The target is a spore coat protein from an unclassified Clostridium, and the sequence used may be just one domain of it. The site is a helical surface that mixes hydrophobic, polar and charged side chains. The binder is a nanobody, numbered sequentially along its chain, not by an antibody scheme. All structures and effects on binding described here come from computation, not experiment.

Target sequence: MSNEIAPQEAFGTHELISFKNVCLTKSVTMSPLISDQGLKAILEENINTEKRQITELKGLIEKAAACAASK

Starting nanobody: EVQLVESGGGVVQPGGSLRLSCAASGSISNVLATAWYRQAPGKQRELVALITDDGYIVSADSVKGRFTISRVNAKDTVYLQMNSLRPEDTALYYCYMITFSRGRIRHYWGQGTLVTVSS

Computed backbone of the complex, before any changes:
Amino acid sequence: MSNEIAPQEAFGTHELISFKNVCLTKSVTMSPLISDQGLKAILEENINTEKRQITELKGLIEKAAACAASK
Amino acid sequence: EVQLVESGGGVVQPGGSLRLSCAASGSISNVLATAWYRQAPGKQRELVALITDDGYIVSADSVKGRFTISRVNAKDTVYLQMNSLRPEDTALYYCYMITFSRGRIRHYWGQGTLVTVSS
């Protein structure tokens, strides 16, 4: 697996992280206001998934940045 | 059992300012976001402002430009600076924190601090 990320791929990954953070933030603001238990569970599952994916995407960017700097 | 404790509420004239504080009674780790919600008499609880662990901030349109959420380095204390207060800002203000660790979400609420804006 290549450690290099093309400039276009790095830009797209940053944009995806930003988009997921907006979605995460909206879910977090709504979660404590929902009384329906089914909808609340869906929102909490979404928070879980979004936070994990943001963390993974940030890790990929950090790995690529460290590799580039050592060149 | 960790509790959130709000302070800084009170009675103020229109146009005045208040600063609300929220602190945890113990240590809370893995805070995903901290927020203030409010509930006026006869109304539903609504978001006032929220700040995430990554620094993303959301505020209700009705308070933009007037209220500012902030937190200190320890992430155990969050503030809400309320300027240019209006009678419609009268409400019970609740501190809220949400944590995320190892796939588990936990929610923490304070008991609320009353803000009354009247002449």

At the outset, the nanobody's framework and the flanks of CDR3 cover target Val28, Thr29, Pro32 and Leu33. CDR2 lies along target Asn21 and Thr25 and forms salt bridges to target Lys51 and Lys58. CDR1 touches target Leu24 and Lys51, while the middle of CDR3 reaches target Glu44, Ile47, Asn48 and Lys51. Every replacement is made in the nanobody, on the best design so far.

The first design, V58I/G103L, ranks worse than the start. In CDR2, Val58 packs against target Thr25, and in CDR3 the Gly103 backbone hydrogen-bonds to target Asn48. Both replacements add bulk, which may crowd these contacts, but the new complex is too uncertain to tell.

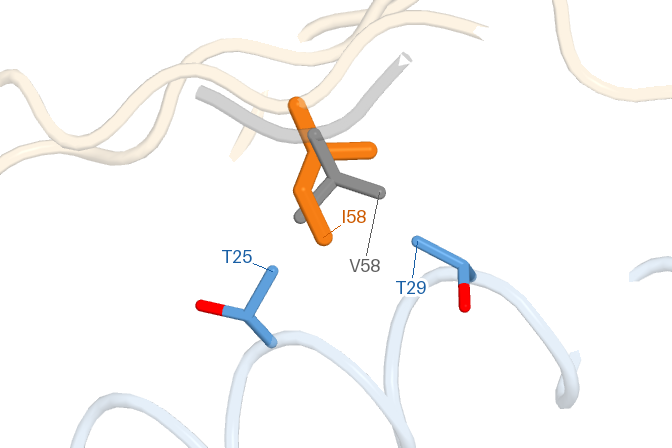
V58I beside target Thr25 and Thr29, with the old side chain in gray, the new one in orange and target residues in blue. Each close-up shows one of several predicted models, with close polar atoms joined by dashes; the description keeps to bonds found in a majority of the models.

D53I/F100Y brings a large predicted loss. Isoleucine cannot make the salt bridge from CDR2 Asp53 to target Lys51, and tyrosine adds a hydroxyl to the CDR3 ring that lies against target Asn48 and Lys51. No reliable binding geometry emerges to separate the effects.

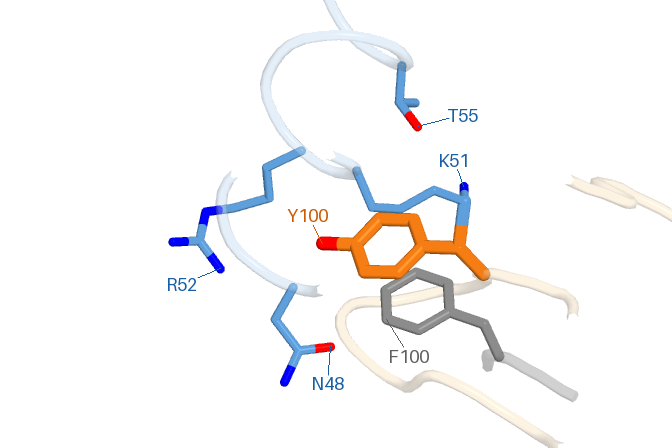
F100Y with target Asn48, Lys51, Arg52 and Thr55.

With D53R/Y96T, computed binding drops sharply. Arginine puts a positive charge where Asp53 pairs with target Lys51, and threonine removes the CDR3 ring resting on target Pro32. Charge repulsion is plausible, though the model cannot place this nanobody with confidence.

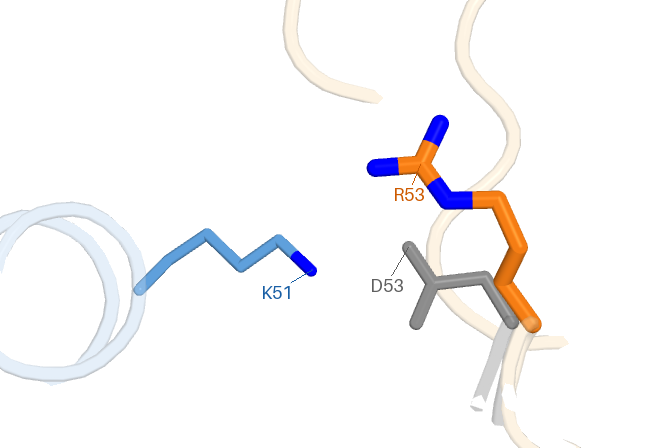
D53R near target Lys51, with the variant laid onto the earlier design's pose.

I98R/G103S ranks far worse. Ile98 in CDR3 packs on target Val28, a hydrophobic contact that a charged arginine would probably suit poorly, while serine restricts the backbone at 103. The docking is uncertain, so both explanations are tentative.

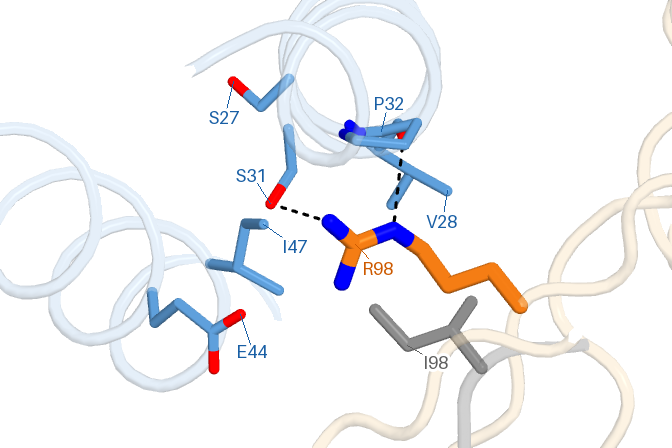
I98R among target Ser27, Val28, Ser31, Pro32, Glu44 and Ile47.

L50Q/Y56V/Y96V leaves computed binding about unchanged. In CDR2, Gln50 keeps leucine's packing on target Thr29 and adds a hydrogen bond to it. Val56 gives up tyrosine's contact with target Asn21 and only grazes Thr25. Val96 loses target Pro32, which the nanobody's Ile98 now touches, and both salt bridges disappear. Gains and losses may cancel, and the start remains the best design so far.

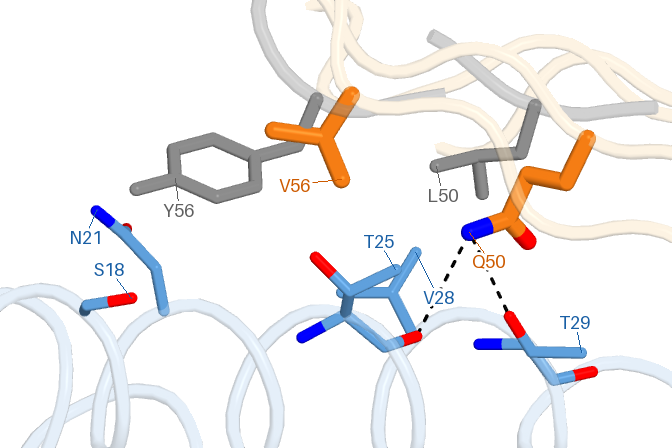
L50Q and Y56V with target Ser18, Asn21, Thr25, Val28 and Thr29.

D53T/Y56V/G103L is expected to be a much weaker binder. It removes the charge facing target Lys51, the ring on target Asn21 and the flexible glycine by target Asn48. Without a dependable model of the complex, the cause stays open.

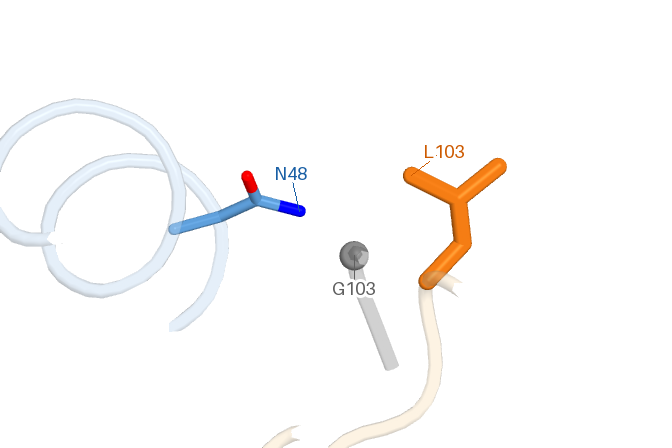
G103L near target Asn48, with the variant laid onto the earlier design's pose.

Y96R/F100Y/G103P also gives a large predicted loss. Arginine brings charge to the contact with target Pro32, tyrosine adds polarity by target Lys51, and proline stiffens the loop and lacks a backbone NH beside target Asn48. Any could interfere, and the nanobody's placement is unresolved.

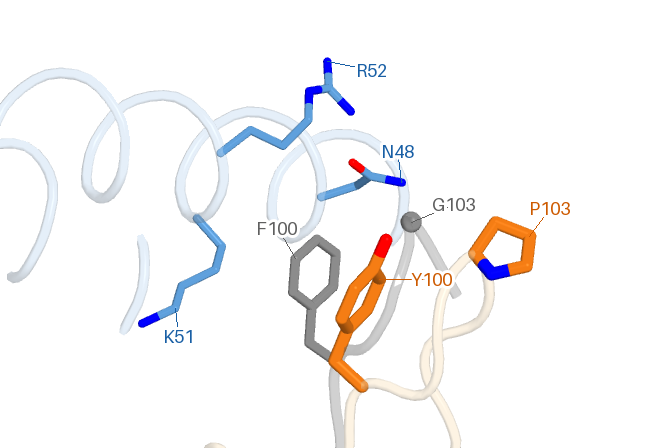
F100Y and G103P near target Asn48, Lys51 and Arg52, with the variant laid onto the earlier design's pose.

L50Y/T52Q ranks better and becomes the best design so far. Where Leu50 touches only target Thr29, tyrosine spreads across Thr25, Val28 and Thr29. Nearby in CDR2, Thr52 merely brushes target Thr25, whereas the longer glutamine hydrogen-bonds to target Asn21. Broader packing and better polar reach seem to outweigh the contacts lost elsewhere, including the bond from Gly103 to target Asn48.

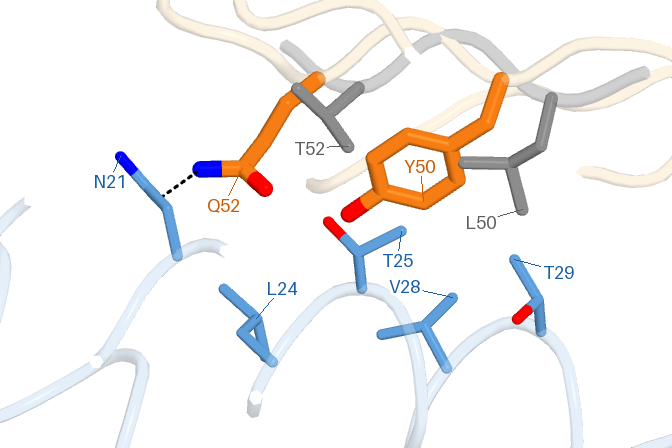
L50Y and T52Q with target Asn21, Leu24, Thr25, Val28 and Thr29.

Adding D54Y/I105Y sends computed binding far down. CDR2 loses the Asp54 charge that pairs with target Lys58, and a large ring replaces CDR3 Ile105 against target Glu44 and Ile47. The model settles on no convincing arrangement, so neither can be singled out.

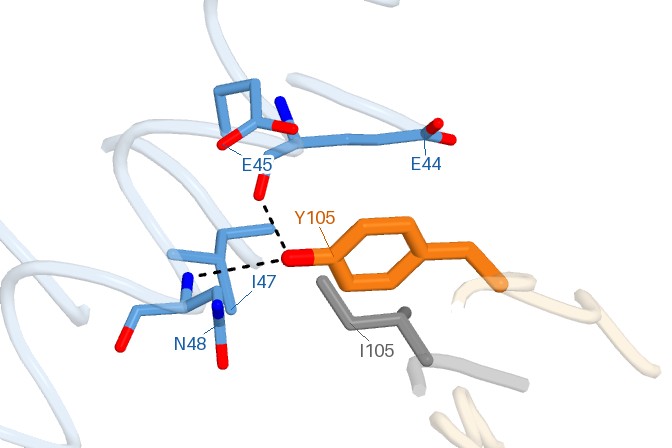
I105Y with target Glu44, Glu45, Ile47 and Asn48.

Y96T/F100I ranks far worse. The aromatic rings that meet target Pro32 and target Asn48 and Lys51 both become smaller, branched side chains. These probably cover less surface, although the predicted complex is too doubtful to confirm it.

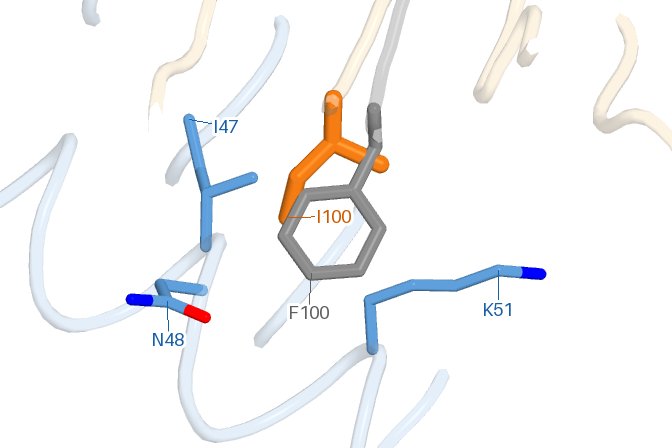
F100I near target Ile47, Asn48 and Lys51, with the variant laid onto the earlier design's pose.

L32I/Y50L produces a large predicted loss. In CDR1, Ile32 touches target Lys51 just as leucine does, but Leu50 hardly reaches the Thr25, Val28 and Thr29 surface that tyrosine covers on the target. The nanobody's Gln52 and Tyr56 also let go of target Asn21, with Gln52 bonding to Thr25 instead. This suggests that the ring at 50 matters, though it is not changed alone.

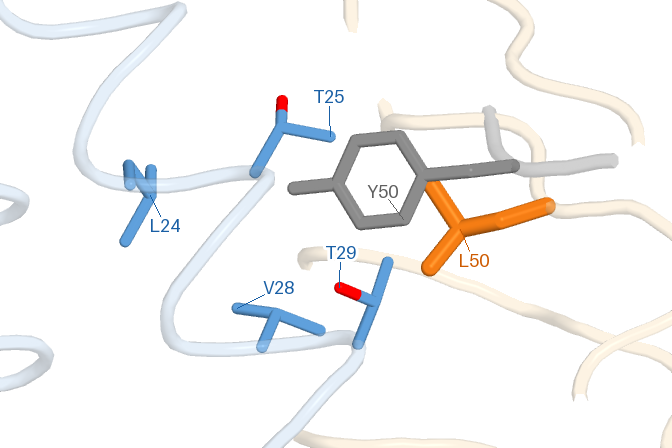
Y50L with target Leu24, Thr25, Val28 and Thr29.

D53N/Y96Q/G103N is expected to bind much more weakly. Neutral Asn53 loses the salt bridge to target Lys51, and Gln96 leaves target Pro32 to skim Thr29. Asn103 gains packing and a backbone hydrogen bond with target Lys51, but the whole nanobody shifts. Its Tyr50 comes off target Val28 and its Gln52 off target Asn21, so the local gain may cost the wider fit.

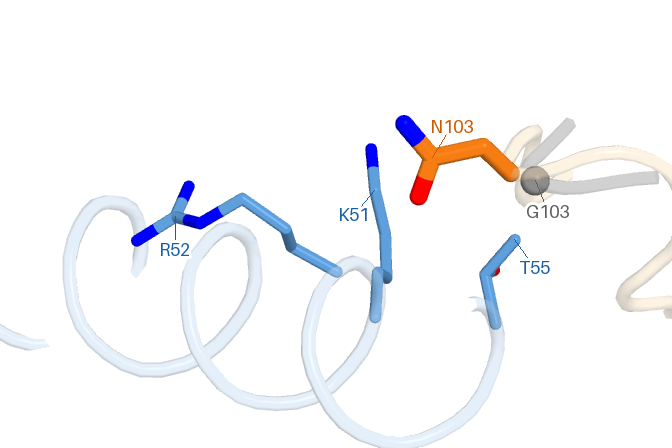
G103N with target Lys51, Arg52 and Thr55, with the old binder laid onto the new pose.

D53P/V58F ranks far worse. Proline removes the charge facing target Lys51 and constrains CDR2, while phenylalanine is much bulkier than the valine on target Thr25. No trustworthy structure shows which matters more.

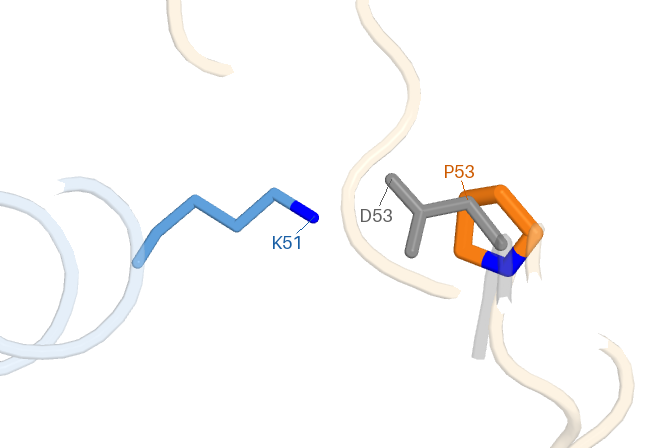
D53P near target Lys51, with the variant laid onto the earlier design's pose.

L32F/Y56V gives a predicted gain and is carried forward. Leu32 touches only target Lys51, but phenylalanine also reaches Leu24 and Val28, a hydrophobic patch well suited to a ring. Val56 moves from tyrosine's contact with target Asn21 to Thr25, which the nanobody's Val58 leaves. Gln52 gains a hydrogen bond to target Thr25, and Asp54 gains one to target Asn21. The Asp53 salt bridge to target Lys51 disappears, so that pairing appears dispensable here.

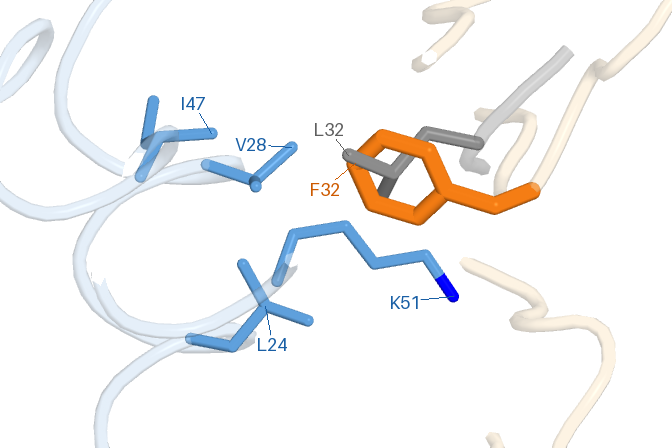
L32F with target Leu24, Val28, Ile47 and Lys51.

With D54E/V56L/I105A, computed binding goes up, making this the best design so far. Glu54 keeps the salt bridge to target Lys58 but drops aspartate's contacts with Asn21, and Leu56 stays on target Thr25. Ala105 trades isoleucine's packing on target Glu44, Ile47 and Asn48 for a backbone hydrogen bond to Asn48, while the nanobody's Phe100 moves from Asn48 to Ile47. The small side chain may let CDR3 settle better, though the credit is shared among all three replacements.

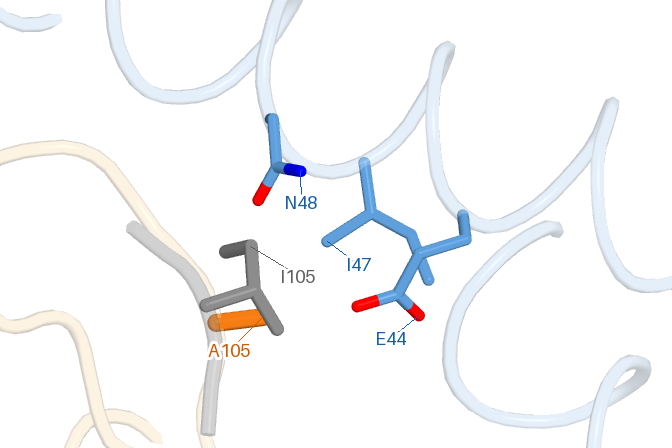
I105A with target Glu44, Ile47 and Asn48.

I28T/L56F/H107S ranks worse. Position 28 in CDR1 makes no lasting target contact either way, and Phe56 packs on target Thr25 as leucine does. The clearest loss is in CDR3, where serine makes neither the hydrogen bond nor the packing that His107 has with target Glu44. Phe100 also leaves target Ile47, and new contacts with target Val28 and Pro32 apparently fail to compensate.

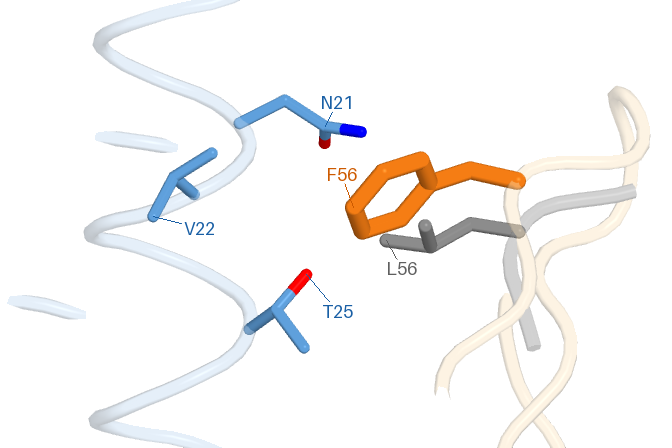
L56F with target Asn21, Val22 and Thr25.

F32G/F100Y is expected to be a weaker binder. Glycine has no side chain to replace the ring on target Leu24 and Lys51, whereas Tyr100 keeps phenylalanine's contacts with target Ile47 and Lys51. The hydrogen bond to target Thr25 passes from Gln52 to Tyr50. The gap at 32 is the likelier cause.

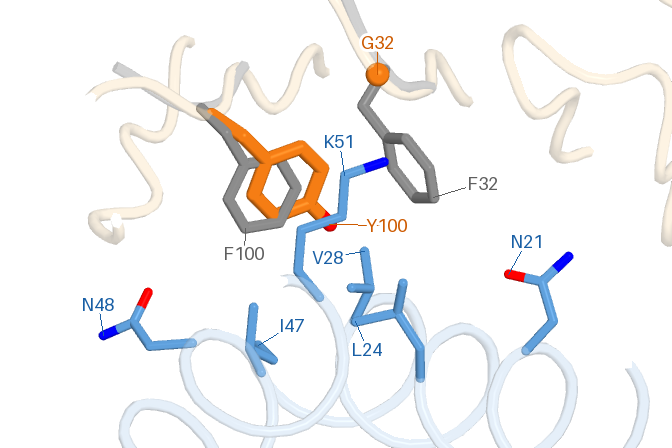
F100Y and F32G with target Asn21, Leu24, Val28, Ile47, Asn48 and Lys51.

Q52M/A105W/H107K brings a large predicted loss. Met52 packs on target Asn21, Val22 and Thr25 but lacks glutamine's hydrogen bonds, and Lys107 loses target Glu44 despite its complementary charge. Trp105 still bonds to target Asn48 and spreads over Leu24, Val28, Ile47 and Lys51. Its bulk may displace its neighbors, since Phe32 leaves target Lys51, Leu56 leaves target Thr25 and the Glu54 salt bridge breaks.

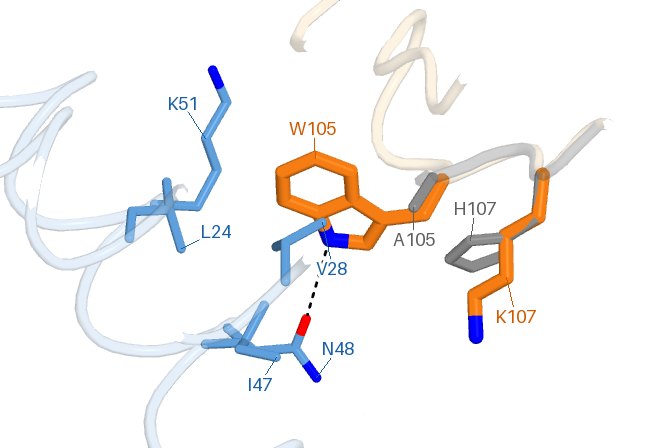
A105W and H107K with target Leu24, Val28, Ile47, Asn48 and Lys51, with the old binder laid onto the new pose.

The best design overall is the one reached with D54E/V56L/I105A, and it differs from the start by L32F/L50Y/T52Q/D54E/Y56L/I105A. It ranks far better than the starting nanobody, and its interface is predicted with confidence.

Final nanobody: EVQLVESGGGVVQPGGSLRLSCAASGSISNVFATAWYRQAPGKQRELVAYIQDEGLIVSADSVKGRFTISRVNAKDTVYLQMNSLRPEDTALYYCYMITFSRGRARHYWGQGTLVTVSS

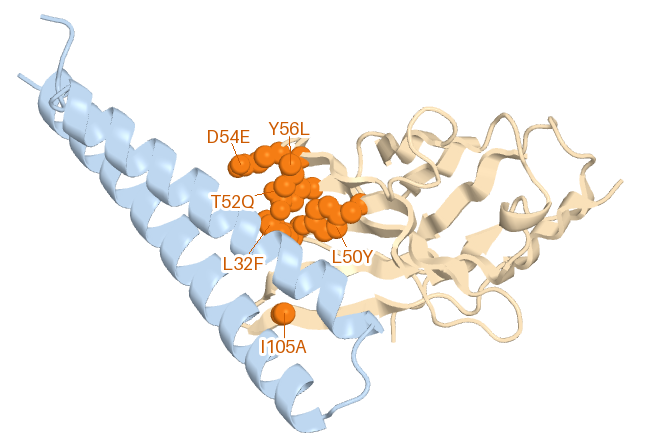
The whole final complex, with the target in pale blue, the nanobody in pale orange and side chains that differ from the start as orange spheres.

The predictions favor a nanobody with aromatic rings at 32, 50 and 100, covering target Leu24 and Lys51, Thr25 and Thr29, and Ile47 and Lys51, respectively. Hydrophobic packing continues with Leu56 on target Thr25 and with Tyr96 and Ile98 on target Val28. Framework residues Tyr37, Arg45, Leu47 and Trp109, never varied here, cover target Thr29, Pro32 and Leu33. Around this packing, the favored polar groups are glutamine at 52 for target Asn21 and Thr25, an acid at 54 for target Lys58, and histidine at 107 for target Glu44. A small residue at 105 goes with a backbone hydrogen bond to target Asn48.

The predictions disfavor removing the rings at 32, 50 or 100, placing a large aromatic at 105, or putting arginine at 96 or 98. Every design that replaces Asp53 or Gly103 also ranks worse, although neither holds a steady target contact in the final complex, so they may support loop shape. Because replacements always come in groups, these preferences are inferences from combinations and do not establish the effect of any single residue.